Engineer: The target is a divergent AAA domain protein from Segatella copri, possibly just one domain of it, and the design is a 94-residue minibinder.

Target sequence: MDIKKYIGETTEYDKKQEVERRKVKSWLKSVSAFANGTGGCLIFGIADNDTVVGLEDAKGDSEFISQKIKERIDPLPQTLIKIEDIDGKEVLLLHVLAGDDTPYYYIGDGMLETYVRIGNESVVAEATEHK

Starting binder: SEEERRRRERREYERMKEKLERLREENREDREEYERELEEAQRMLEEGEDSPEDREALREAQAELSELLADLEQERVAFTLWIREMERRIAEVQ

Predicted starting complex, target first:
């Protein structure tokens, strides 16, 4: 699969096989990182080797993603969700725009953590107790 | 102006407090769900003579649920303390 065809040649991205519903930090950290940087796209339904796996309930996943961003990311980033049919399977593209109100924090268990992109990974740039 | 700064700070603390209260409620709901799942897994282990593979899968699920519950407990304590700190800061800002 040529990911760049769906998201653009210069768009940073992360691949996820599924929308993690229990350990949500695993993908929310990239929402923070993309908003703090130049934007990017989280692609759900694709394996690490670019095999399209698809999502069982892309619409439900879209609703869940929107709710978790509102709950866990502060301030609220601008996002756009698209569900694409690729190879007969649904793939969810979560576009996160570069934010105007940096830093964008993930609200953890007593910590506000801000993330940045380093290479293809979203890494903590700062963690602070209580804002 | 000083008054505008105080009002902005109070609104920020109130917004964060509201988010934390919602997160604490979601934490409670998740905890109840995982506790129910953990109890179900234990019941299945006690009732059945499942294959060794099925029993191993149940034990692995229990271990994962126990880890998730421990994480949720840490969150619950943190959110409770954080909410109290926001309340304190709101009271300080006139």
């Amino acid at each position: 699969m040529d990911i760049k065809k769906y998201i653009g040649e210069t768009t940073e991205y992360d691949k996820k096989q599924e929308v993690e519903r229990r350990k949500v930090k695993s993908w929310l950290k990239s929402v923070s990182a993309f908003a703090n940087g130049t934007g990017g796209c989280l692609i759900f339904g694709i394996a690490d080797n670019d095999t399209v796996v698809g999502l069982e309930d892309a619409k439900g996943d879209s609703e869940f993603i929107s709710q978790k961003i509102k709950e866990r990311i502060d301030p609220l980033p601008q996002t756009l969700i698209k569900i694409e049919d690729i190879d007969g399977k649904e793939v969810l593209l979560l576009h996160v725009l570069a934010g105007d109100d940096t830093p964008y924090y993930y609200i953890g268990d007593g910590m506000l953590e801000t993330y940045v992109r380093i290479g293809n990974e979203s890494v903590v740039a700062e963690a602070t107790e209580h804002k | 102006s000083e008054e505008e700064r105080r009002r902005r700070e109070r609104r920020e603390y109130e917004r964060m407090k509201e988010k934390l209260e919602r997160l604490r409620e979601e934490n409670r709901e998740d905890r109840e769900e995982y506790e129910r799942e953990l109890e179900e897994a234990q019941r299945m282990l006690e009732e059945g003579e499942d294959s060794p593979e099925d029993r191993e899968a149940l034990r692995e699920a229990q271990a994962e649920l126990s880890e998730l519950l421990a994480d949720l407990e840490q969150e619950r304590v943190a959110f409770t303390l954080w909410i109290r700190e926001m309340e304190r800061r709101i009271a300080e800002v006139q």

Which site are we considering?

Analyst: A surface built mostly from loops, with a helical stretch carrying K68, K70, E71 and R72 and a strand contributing L112. All structures and binding effects here are computed, not measured. The starting binder, which has two main helices, cannot be placed reliably on the target. It is our first template, meaning the best design so far, on which each variant is built.

Engineer: Is M16→L/E67→D/L68→N an upgrade over the template?

Analyst: No, it's a predicted downgrade. Helix 1 keeps a hydrophobic residue at 16, while helix 2 gains aspartate and asparagine, both relatively poor helix formers. Neither design docks convincingly, so contacts cannot explain the loss.

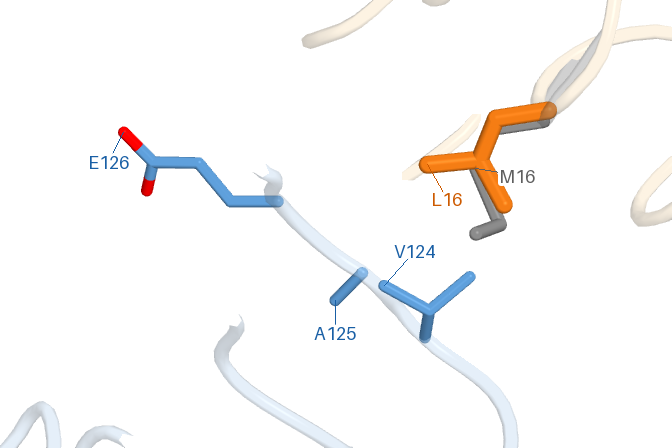
M16→L near target V124, A125 and E126, with the old binder overlaid on the new pose; old side chains are gray, new ones orange and target residues blue. Only one of the repeated predictions is pictured each time, with dashes for its possible hydrogen bonds; some don't hold up in repeat predictions, and the text doesn't count them.

Engineer: Would L20→P/L68→E leave binding unaffected?

Analyst: No, predicted binding drops. Proline lacks the backbone NH that a helix needs and may kink helix 1, while helix 2 trades a hydrophobe for a charge. With no reliable pose, either explanation is an inference.

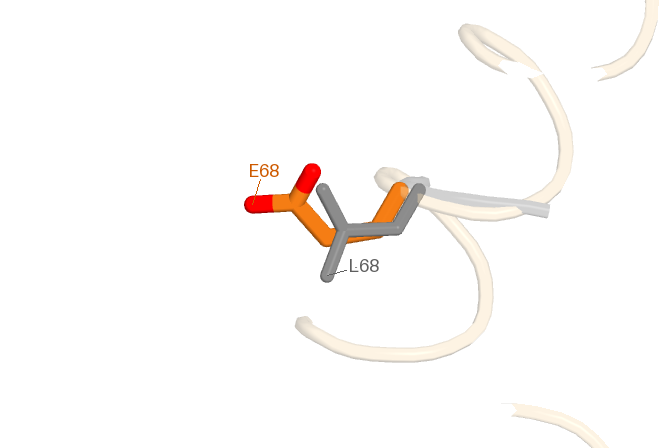
L68→E, with the old binder overlaid on the new pose and no target residue close enough to draw.

Engineer: Does Y13→K/E33→Q/E37→V give the target a stronger partner?

Analyst: No, a weaker one in the prediction. Helix 1 loses an aromatic ring and two acids and gains a lysine, making it more positive. Its placement remains uncertain.

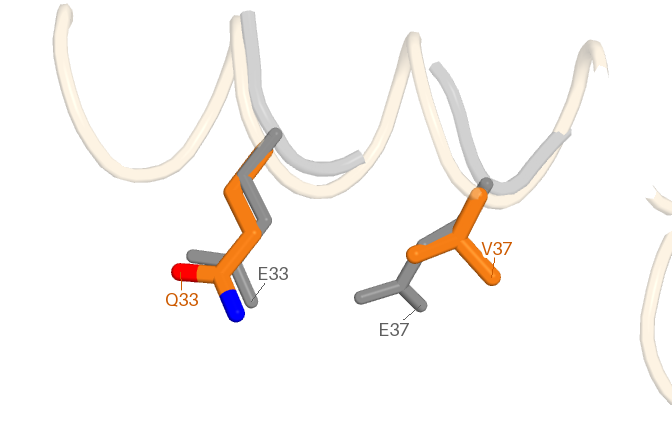
E37→V and E33→Q, with the old binder overlaid on the new pose and no target residue within drawing range.

Engineer: What's the likely effect of L38→F/L68→I/A78→F?

Analyst: Likely a loss in binding. Each helix gains a phenylalanine, but large hydrophobic groups generally help only where there is a surface to fit them, and no dependable interface appears.

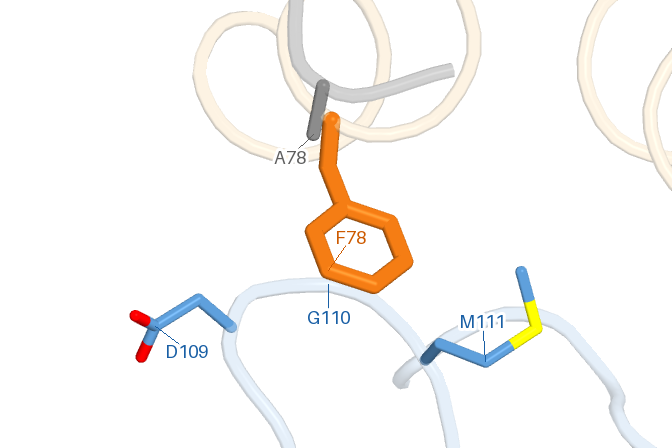
A78→F near target D109, G110 and M111, with the old binder overlaid on the new pose.

Engineer: Is K19→E/Y34→F/E85→D an improvement on the template?

Analyst: No, a computed step down. Helix 1 has a charge reversed and a hydroxyl removed, and an acid on helix 2 is shortened. There are no trustworthy contacts to say which matters.

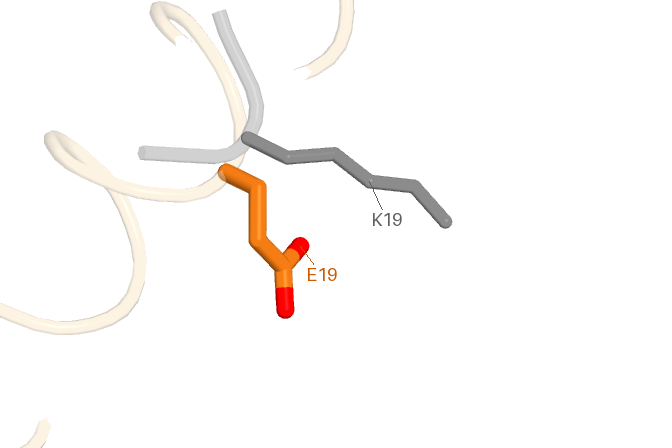
K19→E, with the old binder overlaid on the new pose and no target residue nearby.

Engineer: Is it true that E75→D/R89→Q would leave binding as it is?

Analyst: No, it is expected to fall. On helix 2, position 75 stays negative with less reach, and 89 loses its positive charge. The docking is still unresolved.

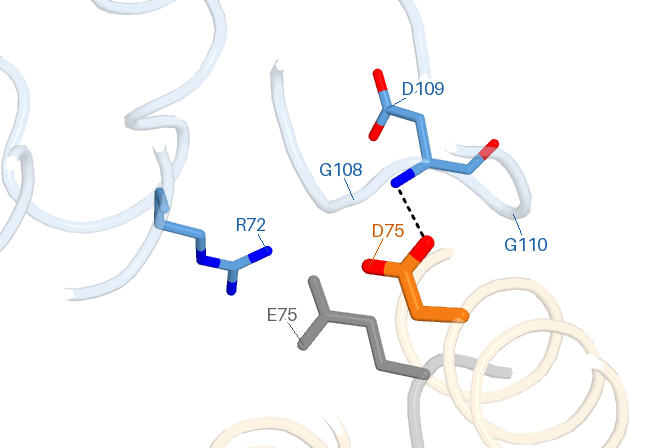
E75→D with target R72, G108, D109 and G110.

Engineer: Could you check whether K19→H/E26→D makes a stronger partner?

Analyst: It makes a weaker one, as modelled. Both helix 1 side chains get shorter, and histidine is mostly neutral. That could limit salt bridges, though no firm pose supports the idea.

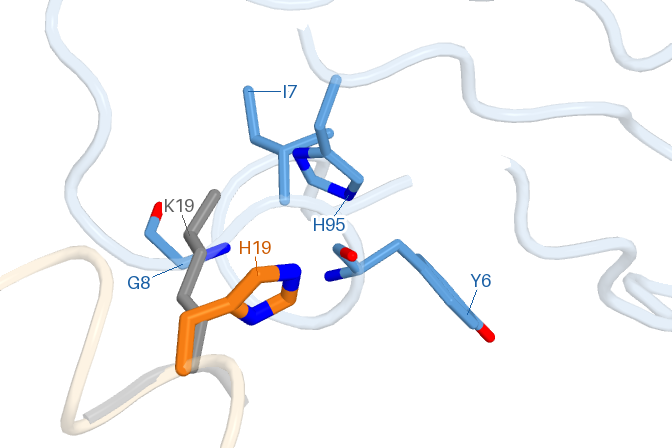
K19→H near target Y6, I7, G8 and H95, with the old binder overlaid on the new pose.

Engineer: What should we expect from Y34→E/Q74→Y/W82→S?

Analyst: A predicted loss. Aromatic rings disappear from 34 on helix 1 and 82 on helix 2, and one appears at 74. Serine offers far less packing surface than tryptophan, but the uncertain placement leaves the cause open.

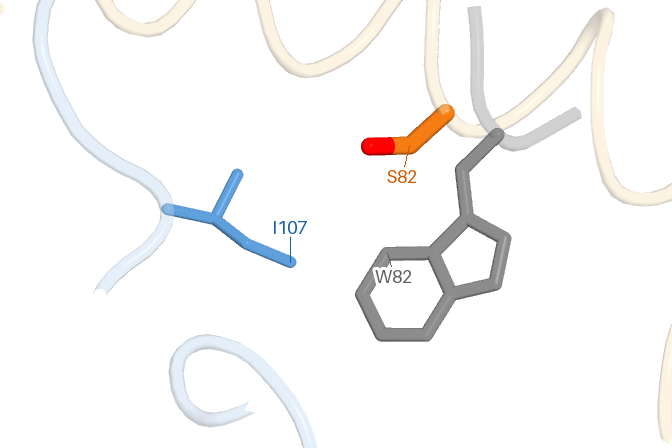
W82→S near target I107, with the old binder overlaid on the new pose.

Engineer: Is L23→V/Q74→M/A78→Q an upgrade?

Analyst: No, the prediction is a downgrade. Valine is shorter than leucine and less suited to helix 1, while helix 2 becomes greasier at 74 and more polar at 78. Again the binder finds no convincing position.

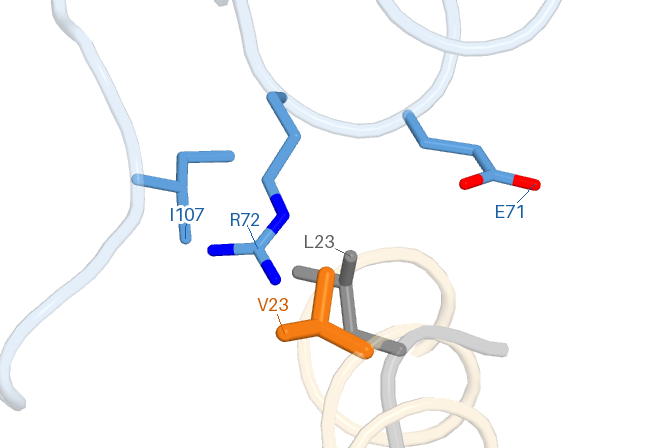
L23→V with target E71, R72 and I107.

Engineer: Would binding be unchanged by F79→K/E85→T?

Analyst: No, computed binding declines. Helix 2 swaps a ring for a flexible positive side chain, and an acid for a short, branched one. No reliable contacts account for the result.

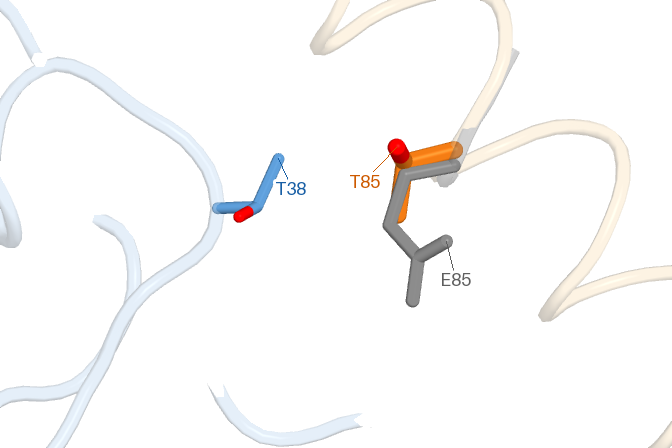
E85→T near target T38, with the old binder overlaid on the new pose.

Engineer: Does Y34→E/R89→Q offer a stronger partner than the template?

Analyst: No, a weaker one is predicted. Both substitutions, one on each helix, have appeared in other losing combinations, and together they make the binder more negative. The pose stays uncertain, so we keep the starting sequence.

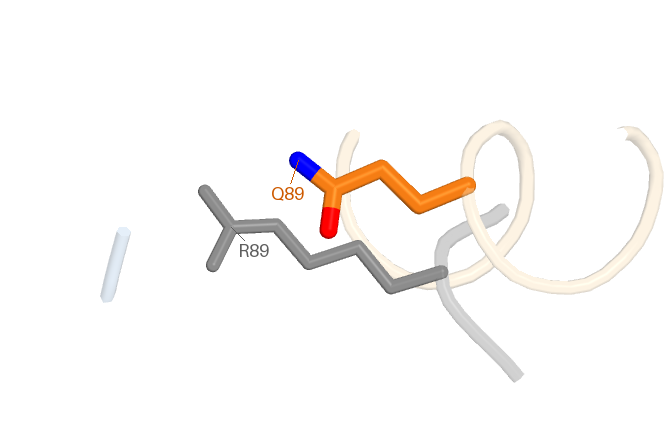
R89→Q, with the old binder overlaid on the new pose and no target residue close enough to show.

Engineer: What's the likely effect of T80→N/L81→R?

Analyst: Likely a gain in binding, and this becomes the template. Where there was no dependable pose, there now is one. Binder R81 on helix 2 forms a salt bridge with E129 in a target loop, which leucine could not do. N80 makes no consistent contact. The bridge plausibly anchors the helix, although the two substitutions are never separated.

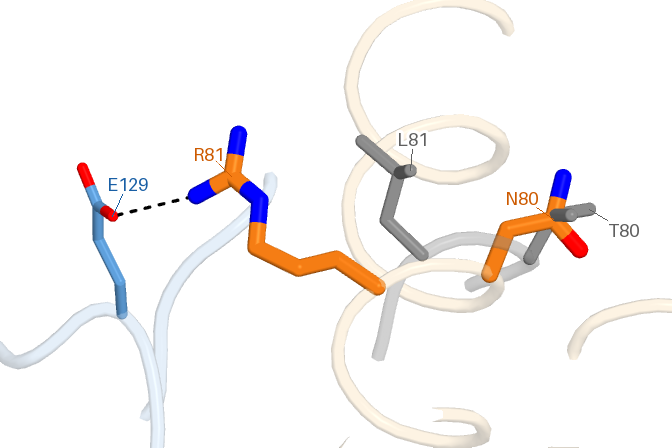
L81→R and T80→N with target E129.

Engineer: Is L23→R/E37→W/F79→I an upgrade over that template?

Analyst: No, it's a large predicted downgrade, and the binder no longer docks reliably. On the template's helix 1, L23 rests against target E71, R72 and I107, and E37 pairs with target R22. F79 on helix 2 only grazes R72 and I107. Arginine at 23 would put a positive charge beside R72, and tryptophan cannot replace the salt bridge. Either could contribute.

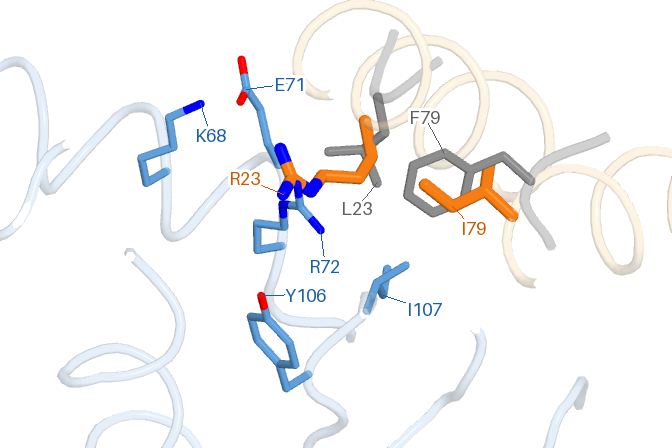
L23→R and F79→I overlaid on the template's pose, with target K68, E71, R72, Y106 and I107.

Engineer: Would R15→N/E37→Q leave binding unaffected?

Analyst: No, predicted binding drops sharply, and the pose becomes unreliable. Helix 1 had salt bridges from R15 to target D74 and from E37 to target R22, and both binder residues are now neutral amides. Glutamine is about the size of glutamate, so charge seems more relevant than shape at 37, though the loss could come from either position.

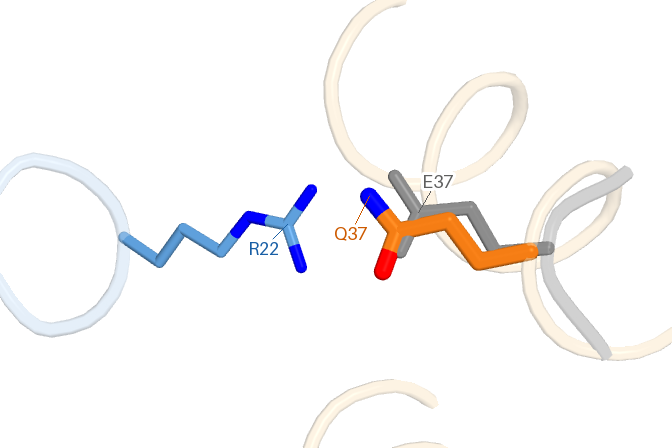
E37→Q overlaid on the template's pose, with target R22.

Engineer: Does A41→V/E75→N/A78→N give the target a stronger partner?

Analyst: Yes, a much stronger one in the prediction, so all three carry forward. On helix 2, E75 paired with target R72 but also sat near the negative D109. Neutral N75 gives up the bridge and lies against D109 without that repulsion. A78 touched target G110, whereas N78 contacts both G110 and M111 and hydrogen-bonds to the backbone of D109. Position 41 on helix 1 has no lasting contact before or after.

Other contacts rearrange too. Binder E26 now pairs with R72, and F79 settles against G108 and D109. Binder R15 loses its bridge to D74, and K19 loses its hydrogen bond to the K70 backbone and its packing on E71. I infer that small neutral amides suit this acidic, glycine-rich loop, but no single substitution can take the credit.

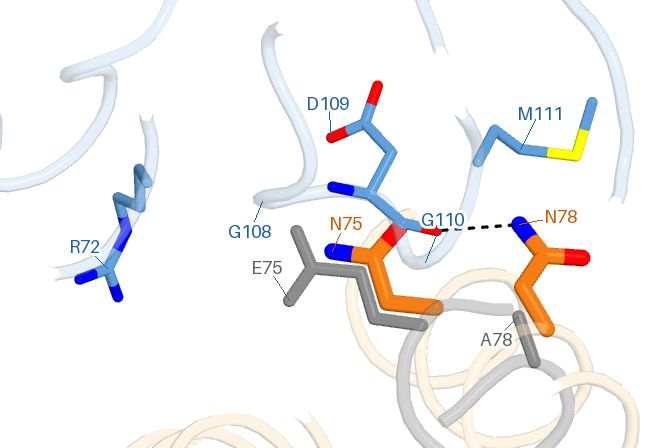
E75→N and A78→N with target R72, G108, D109, G110 and M111.

Engineer: What is Y34→R/E85→T/R89→E likely to do?

Analyst: Likely cause a large loss in binding. Y34 on helix 1 lay against target R22, and arginine there brings two positive charges together. On helix 2, E85 leaned on target H130, while R89 hydrogen-bonded to H130 and the backbone of K131. Neither T85 nor E89 keeps a stable contact. The binder shifts, and its L68 leaves target K23. Repulsion and lost contacts probably both contribute.

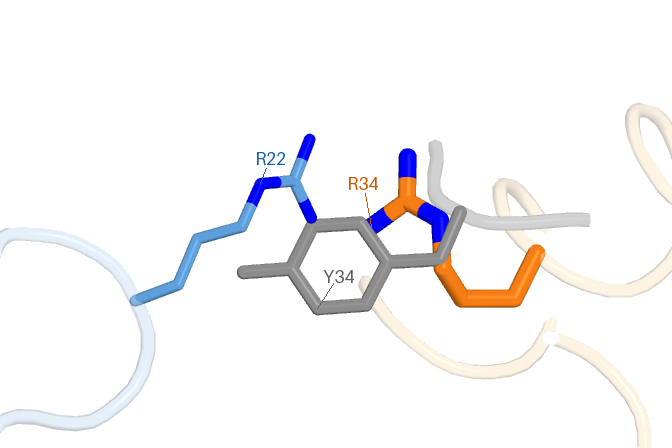
Y34→R with target R22.

Engineer: Is R8→A/E29→R/R31→Q an upgrade over the template?

Analyst: Yes, it's a predicted upgrade and becomes the new template. None of these helix 1 positions holds a contact with the target before or after, so any effect appears indirect. Binder R15 regains its bridge to D74 and K19 packs on E71 again, although binder E12 also approaches the like-charged D74. The helix may sit a little differently, but the contacts don't show why.

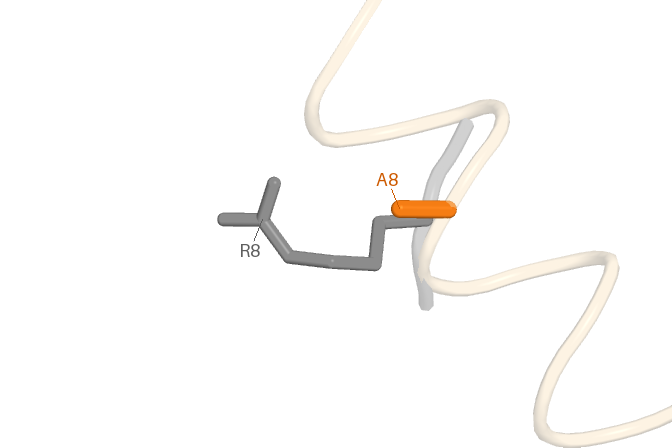
R8→A, with no target residue near enough to draw.

Engineer: Is it true that Y34→G/E37→G/E85→A would leave binding unaffected?

Analyst: No, computed binding falls steeply, and no reliable pose remains. The glycines remove the ring and the acid that engaged target R22, and may also loosen helix 1. Alanine on helix 2 removes most of the side chain that met target H130. The template stays.

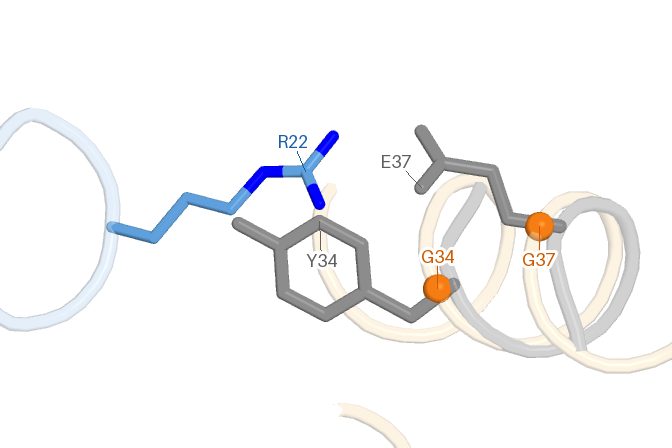
Y34→G and E37→G overlaid on the template's pose, with target R22.

Engineer: Which design is best overall?

Analyst: The one carrying R8→A/E29→R/R31→Q/A41→V/E75→N/A78→N/T80→N/L81→R. It is predicted to bind far better than the start, with a confidently modelled interface, though real binding is unknown.

Final binder: SEEERRRAERREYERMKEKLERLREENRRDQEEYERELEEVQRMLEEGEDSPEDREALREAQAELSELLADLEQNRVNFNRWIREMERRIAEVQ

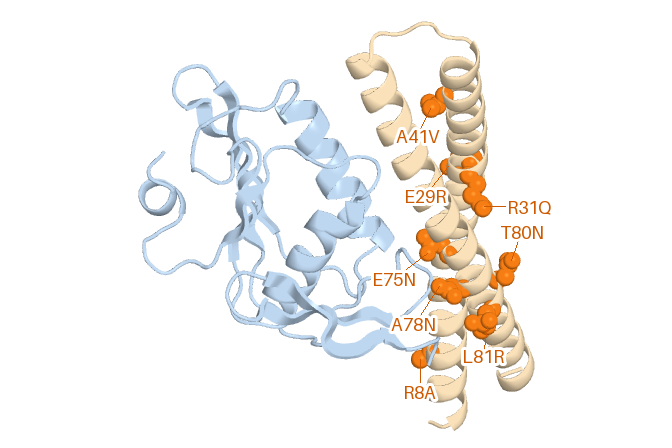
The final complex, with the target pale blue, the binder pale orange and side chains that differ from the start as orange spheres.

Engineer: So what does this target want from a binder?

Analyst: On helix 1, the predictions favor complementary charges alongside packing. Binder acids E33 and E37 pair with target R22, with Y34 lying against it, and binder E26 bridges to target K68 and R72. The positive R15 and K19 meet target D74, while hydrophobic L23 covers target R72 and I107.

On helix 2, they favor small neutral amides at 75 and 78, both hydrogen-bonding to target D109 in the final model. Aromatics supply broad packing: F79 against target G108 to G110, and W82 against I107, G110, M111, L112 and H130. Binder R81 provides a positive partner for target E129, the long polar E85 and R89 reach H130 and K131 respectively, and binder L68 rests on target K23.

The predictions argue against positive residues facing target R22 or R72, an acid beside D109, removing the charge at binder 37, stripping side chains from 34 and 85, and putting proline or glycine within the helices. Every variant combines substitutions, so these preferences are inferred from groups of changes and their modelled contacts.